User: How can a small helical binder suit a site that mixes nonpolar side chains, exposed strand backbone and charges of both signs? The target is a vertebrate PID domain-containing protein, and the binder is a 66-residue minibinder.

Target: MNKLRQSLRRKKPAYVPEASRPHQWQADEEAVRKGKCSFPVRYLGHVEVEESRGMHVCEEAVKRLKTSGRKSVKSVLWVSADGLRVVDDKTKDLIVDQTIEKVSFCAPDRNFDKAFSYICRDGTTRRWICHCFLALKDSHAPPPTHALAWHLCAILA

Starting binder: SIERILIEMRGVIRILQAIFALYRAVPEGGGPRERRFYERMFEIAQDILKRLLRRYREEREREERQ

A model of the two together, with the target as the first chain:
């Protein structure tokens, strides 16, 4: 995407809100309700954090994981109103099973394109854990990294 | 109704997207007060979305019982 197209997107005039297009609402609602909302990602891992929320908290977590030399895992992130599931794309093992009730915060990353994360409460250790991801393009249409993160914010919050 | 709740949720999602765009646009070396302001706005809008998601789950459960 060239810089001219990006500049025009940032300056686009306001247009009719998506709430005026009810057919798209029904498709999105059905996908979420049926648990068919999924995204290809690389799971960067998780780290303990000291706060339950904040974009700056998540930004530091992503930075730590990307600089750690730890290998990421190509996965599928399944999103529903009840929770998140991260499945290893190769082995099909369930890596993460996250209930919505324990998620305190979710955000896209300002520093690394395609990165996003969420913070949760670990009931076992009673610590805050930040899970970090990189969004991957799919073959149908490349989802913008920010759209994926916003979708997660809608579901996780 | 579930349809009404989803409309509200998508509205809040667009607000979250707009706030993040403003947050990201704050210059690296300047505007720490402005960056913190957008971070706080993002947290507030996300709390609103959390309440809408709870309403969605409650409504879905009620419909499943019928």
């Amino acid at each position: 995407m060239n810089k001219l197209r990006q500049s025009l997107r940032r300056k686009k005039p306001a247009y009719v809100p998506e709430a005026s297009r009810p057919h798209q609402w029904q498709a999105d609602e059905e996908a979420v309700r049926k648990g068919k909302c999924s995204f290809p990602v690389r799971y960067l891992g998780h780290v303990e954090v000291e706060e339950s929320r904040g974009m700056h908290v998540c930004e530091e977590a992503v930075k730590r994981l990307k600089t750690s030399g730890r290998k990421s895992v190509k996965s599928v992130l399944w999103v529903s109103a009840d929770g998140l599931r991260v499945v290893d794309d190769k082995t099909k093992d369930l890596i993460v099973d996250q209930t919505i009730e324990k998620v305190s915060f979710c955000a896209p990353d300002r520093n690394f394109d395609k990165a996003f994360s969420y913070i949760c409460r670990d009931g076992t250790t009673r610590r805050w854990i930040c899970h970090c991801f990189l969004a991957l393009k799919d073959s149908h249409a490349p989802p913008p990294t920010h759209a994926l993160a916003w979708h997660l914010c809608a579901i996780l919050a | 109704s579930i349809e009404r709740i989803l409309i509200e949720m998508r509205g809040v999602i667009r607000i979250l997207q707009a706030i993040f765009a403003l947050y990201r646009a704050v210059p690296e070396g300047g505007g720490p007060r402005e960056r913190r302001f957008y971070e706080r706005m993002f947290e507030i809008a996300q709390d609103i979305l959390k309440r809408l998601l709870r309403r969605y789950r409650e409504e879905r459960e009620r419909e499943e019982r019928q």

Model: It has to cover the nonpolar surface while giving partners to polar groups that lose their water. Initially, the binder's helix 2 lies against target M55 and the strand around F105, while helix 1 reaches target W25, P108 and R110. All structures and mutation effects here come from computation, not from experiment.

User: What do R10->M and I13->L do to this starting template?

Model: They are predicted to weaken binding. In helix 1, binder R10 rests on target W25, and methionine keeps that contact while adding E29 and V32. Binder L13 also reaches W25, where I13 has no stable partner. The added contacts do not explain the decline, and neither mutation is kept.

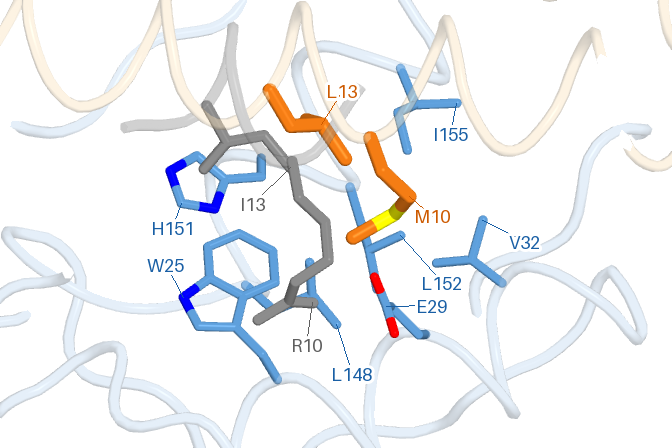
I13->L and R10->M are shown with old side chains in gray, new ones in orange and target residues, including W25, E29 and V32, in blue. Only one of the repeated predictions is pictured each time, with dashes for its possible hydrogen bonds; the text follows the consensus of the predictions, so the two can differ.

User: What about F42->E with K50->E?

Model: Predicted binding is greatly reduced. In the template's helix 2, F42 sits against target M55, F105 and A107, while K50 only grazes target V103. The variant cannot be placed reliably, so its contacts are unknown. A carboxylate is probably costly to bury in that nonpolar patch, though the charge reversal at position 50 may contribute.

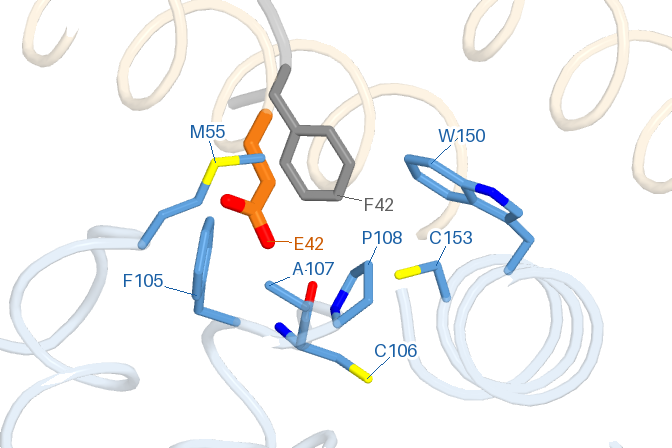
F42->E is overlaid on the template's pose near target M55, F105 and A107.

User: How do E39->F and R60->Q fare?

Model: The modelled interface deteriorates sharply, and the binder's placement becomes uncertain. In the template's helix 2, E39 hydrogen-bonds to target H56 and the backbone of M55 and H56, while R60 forms a salt bridge with target D82. Phenylalanine cannot make those hydrogen bonds and glutamine has no charge, so either mutation could be responsible.

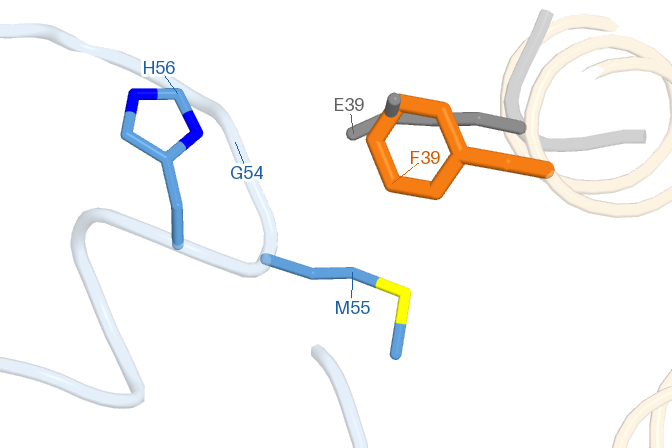
E39->F appears beside target G54, M55 and H56.

User: And E28->F with Y56->Q?

Model: This pair is predicted to be very damaging. The binder's loop residue E28 pairs with target R110, and Y56 in helix 2 leans on target A81. No trustworthy arrangement emerges for the variant, so it is only an inference that losing the charge pair or the aromatic packing is the cause.

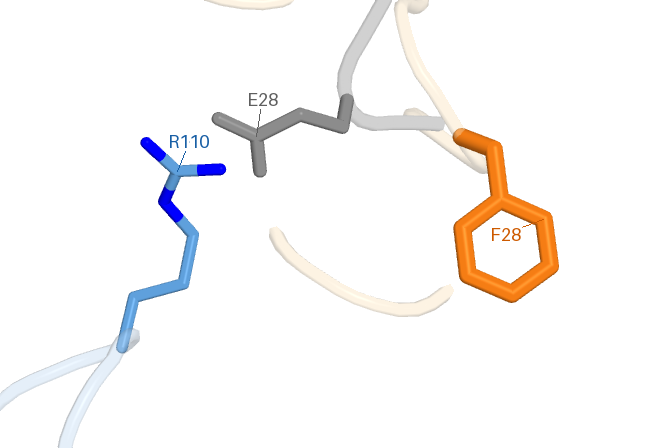
E28->F is superimposed on the template's pose beside target R110.

User: What happens with L16->K and L49->W?

Model: They are predicted to weaken binding substantially. Neither leucine has much contact with the target. In helix 1, the new K16 meets target W150 and hydrogen-bonds to the backbone of C153 and A157. In helix 2, W49 lies against target A154, I155 and A157 and bonds to the A154 backbone. These gains leave the result unexplained, although the leucines may support the binder's own fold.

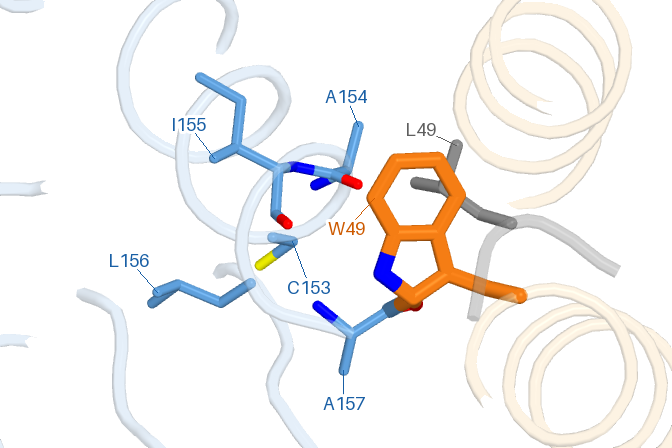
L49->W is shown with target residues C153 through A157.

User: What follows from E3->Y and F42->M?

Model: Predicted binding is reduced. Binder position 3, in helix 1, has no lasting target contact with either side chain. At position 42, methionine retains target M55 but loses F105 and A107, and the binder shifts. A flexible chain seems to span this patch less well than a flat ring.

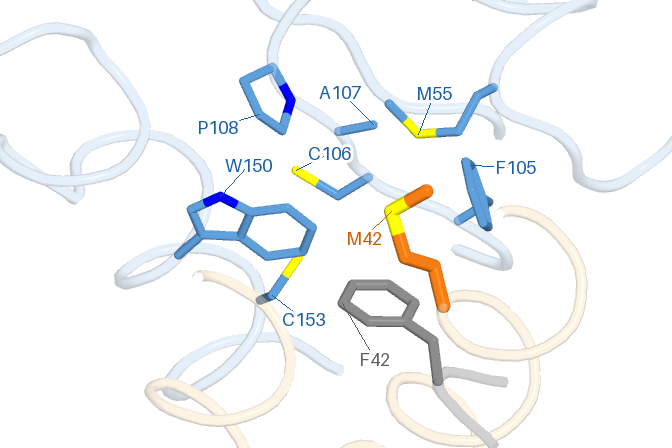
F42->M is shown among target M55, F105 and A107.

User: How about A18->D and E28->D?

Model: These mutations are predicted to strengthen binding, and the variant becomes the template. Position 18 in helix 1 has no steady partner before or after, while the shorter D28 preserves the loop's salt bridge to target R110. The binder repositions, bringing its Q17 onto target W25. That adjustment may be the benefit, but neither mutation can be credited alone.

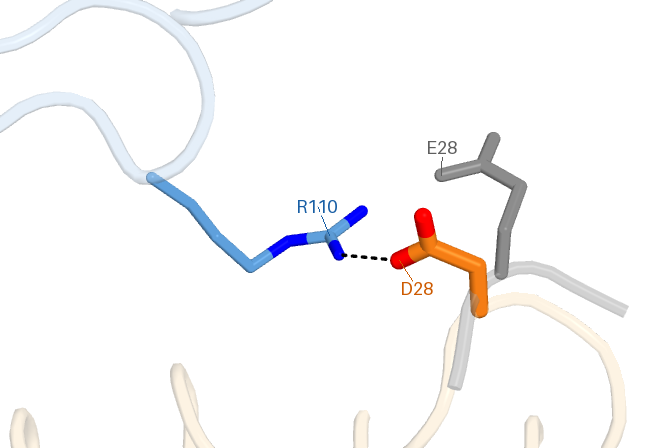
E28->D appears next to target R110.

User: What do R24->E and L53->F do?

Model: The modelled interface deteriorates relative to the new template. Position 24 in helix 1 touches target R110 either way, and glutamate gains no salt bridge. In helix 2, position 53 trades target L156 and A157 for A81 and I155 as the binder shifts. The rigid ring may fit this nonpolar corner less well than leucine, though its effect is not isolated.

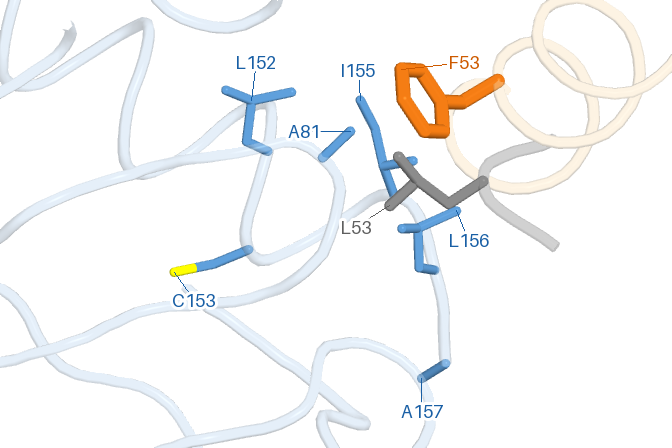
L53->F is shown near target A81, I155, L156 and A157.

User: What about Q46->W with K50->W?

Model: Predicted binding is sharply reduced. In the template, these helix 2 residues hydrogen-bond to the target backbone, Q46 at C106 and K50 at V103. W46 still contacts target F105 and C106 but bonds to the S104 backbone instead, and W50 merely rests on V103. Binder E39 also loses its bond to the target M55 backbone, suggesting that two bulky rings disturb the seating of the helix.

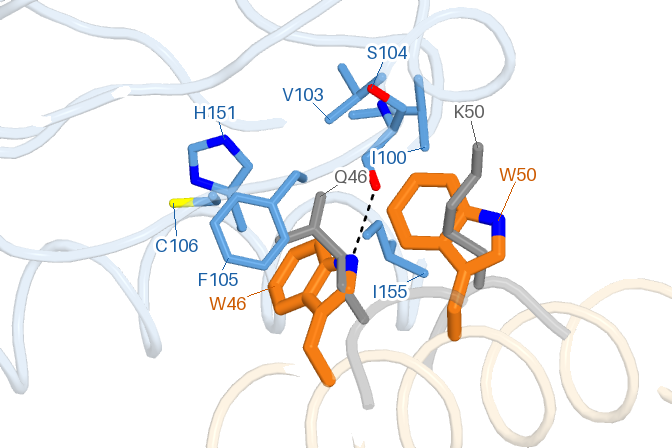
Q46->W and K50->W are drawn with target V103, S104, F105 and C106.

User: And D28->Q with Q46->F?

Model: The combination is predicted to be damaging. Neutral Q28 gives up the loop's salt bridge and only brushes target R110 and N111. Binder F46 covers target S104, F105 and C106 but lacks glutamine's hydrogen bond to the backbone. The added packing apparently fails to repay the lost polar interactions.

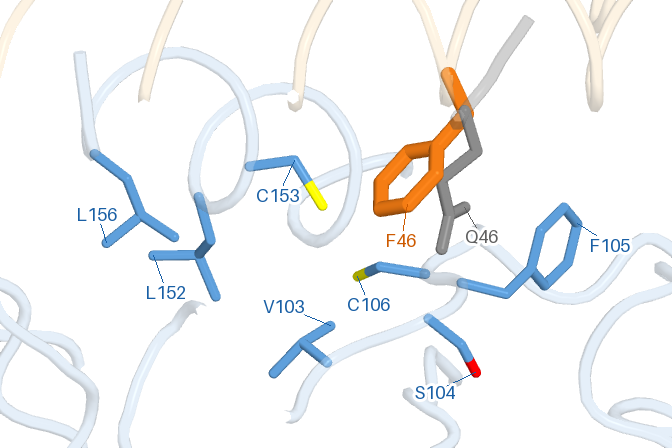
Q46->F is shown against target S104, F105 and C106.

User: How do I13->V and F20->M fare?

Model: They are predicted to weaken binding. In helix 1, V13 keeps isoleucine's contact with target W25 and adds H151. Binder M20 retains target P108 but exchanges D109 for M55 and R110. Farther away, binder E39 loses its hold on target G54 and the M55 backbone, so the cost may be partly indirect.

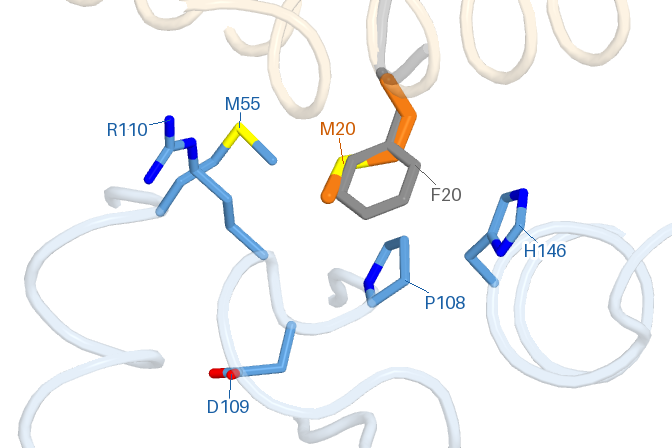
F20->M is shown near target M55, P108, D109 and R110, with the old binder overlaid on the new pose.

User: What happens with Q17->I and F20->I?

Model: The modelled interface deteriorates severely. Binder I17 stays on target W25 and adds A149, while I20 keeps target P108 but swaps D109 for T145. Elsewhere, binder D18 hydrogen-bonds to target Y15 but approaches the similarly charged E18, and binder R35 leaves target R110. Repulsion and loss of the F20 ring are both plausible causes.

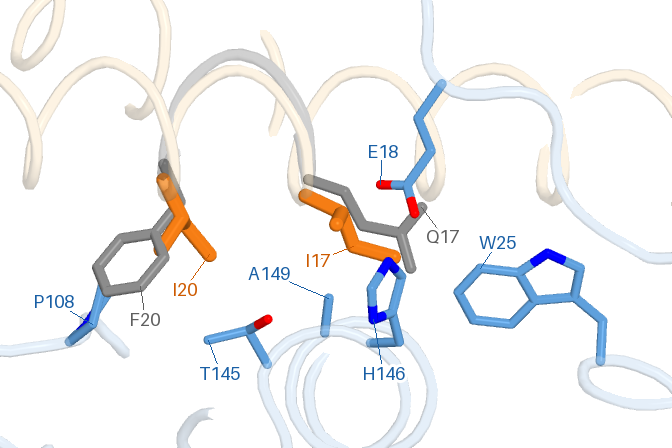
Q17->I and F20->I appear near target W25, P108, T145 and A149, with the old binder superimposed on the new pose.

User: What follows from Q17->R and K50->F?

Model: Predicted binding is improved, and both mutations join the template. Binder position 17 leaves target W25 to lie against Y15 and form a salt bridge with E18, despite the target's positive R21 nearby. Binder F50 replaces lysine's bond to the target V103 backbone with packing on S104 and F105, and binder F20 gains target M55. The charge pair, the aromatic cover over the strand or both could supply the gain.

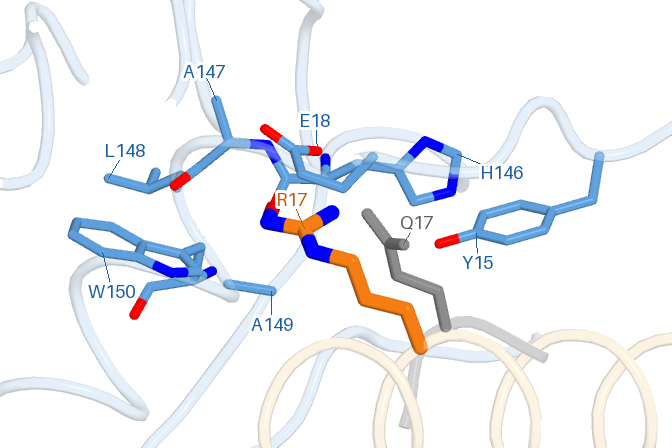
Q17->R is shown with nearby target residues, including Y15 and E18.

User: How about F37->L and F42->Y?

Model: They are predicted to be tolerated, with binding essentially unchanged, so the template stays as it is. Position 37 in helix 2 has no persistent target contact in either form. Binder Y42 preserves the ring's contacts with target M55, F105 and A107 and adds a hydrogen bond to the C106 backbone. The binder shifts and its R17 loses target Y15, which may offset that bond.

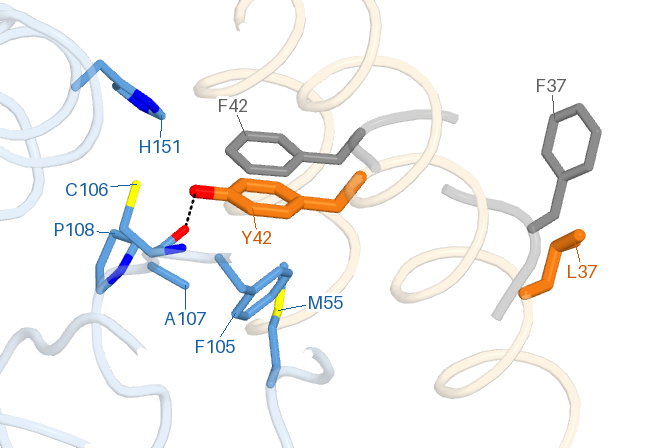
F42->Y and F37->L are drawn with target M55, F105, C106 and A107.

User: What do I13->G and E39->D do?

Model: They are predicted to weaken binding greatly. Binder position 13 only skims the target before and after, but glycine may destabilize helix 1. Binder D39 holds target M55 while losing G54 and the hydrogen bonds to H56, suggesting that it is too short. The binder also moves, breaking the salt bridge between its D28 and target R110.

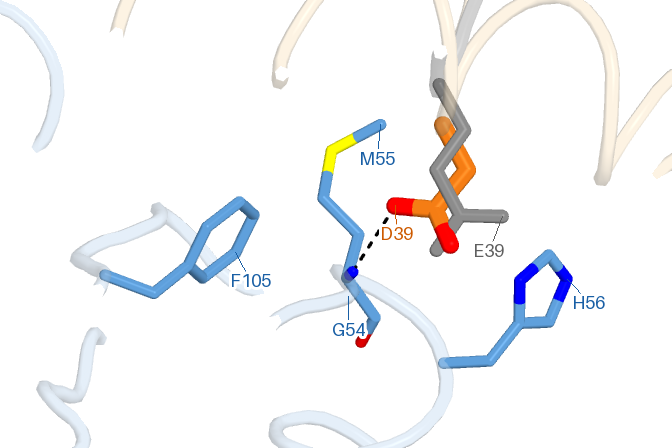
E39->D appears beside target G54, M55 and H56.

User: And R17->M with R57->M?

Model: This pair is predicted to be highly damaging. Binder M17 gives up target Y15 and E18 for W25, H146, A147 and W150. In helix 2, R57 pairs with target D82 and touches I100, whereas M57 finds no stable partner. The shifted binder gains nonpolar contacts, which probably cannot compensate for the missing salt bridges.

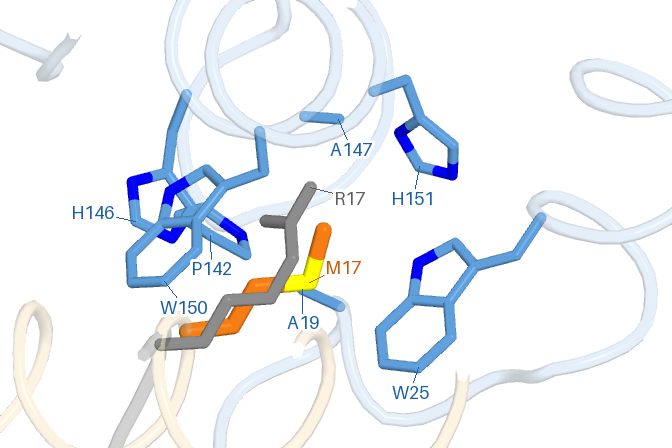
R17->M is shown near target W25, H146, A147 and W150.

User: Which design comes out best overall?

Model: It is the template carrying Q17->R, A18->D, E28->D and K50->F. Its predicted binding is greatly improved over the start, and its interface is modelled with confidence.

Final binder: SIERILIEMRGVIRILRDIFALYRAVPDGGGPRERRFYERMFEIAQDILFRLLRRYREEREREERQ

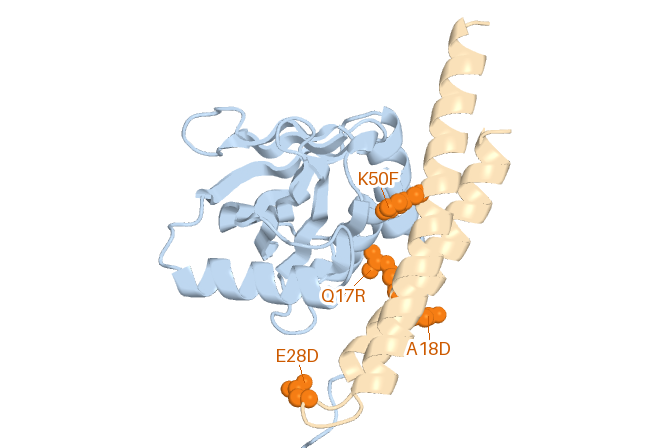
The final complex shows the target in pale blue and the binder in pale orange, with side chains that differ from the start as orange spheres.

User: What does this target want from a binder?

Model: The predictions favor an aromatic center surrounded by polar anchors, although paired mutations leave individual contributions uncertain. On binder helix 2, that means phenylalanine or tyrosine at 42 against target M55, F105 and A107, phenylalanine at 50 over the strand, and leucine at 53 near target L156. Glutamate at 39 and glutamine at 46 provide hydrogen bonds to the target backbone, and helix 1 contributes phenylalanine at 20 against target P108.

Around that center, the predictions favor complementary charges: arginine at 17 for target E18, an acid at 28 for target R110, and arginines at 57 and 60 for target D82. They disfavor variants that trade these salt bridges for nonpolar bulk, remove the rings at 20 or 42, shorten the acid at 39, or put an aromatic side chain at 39 or 46.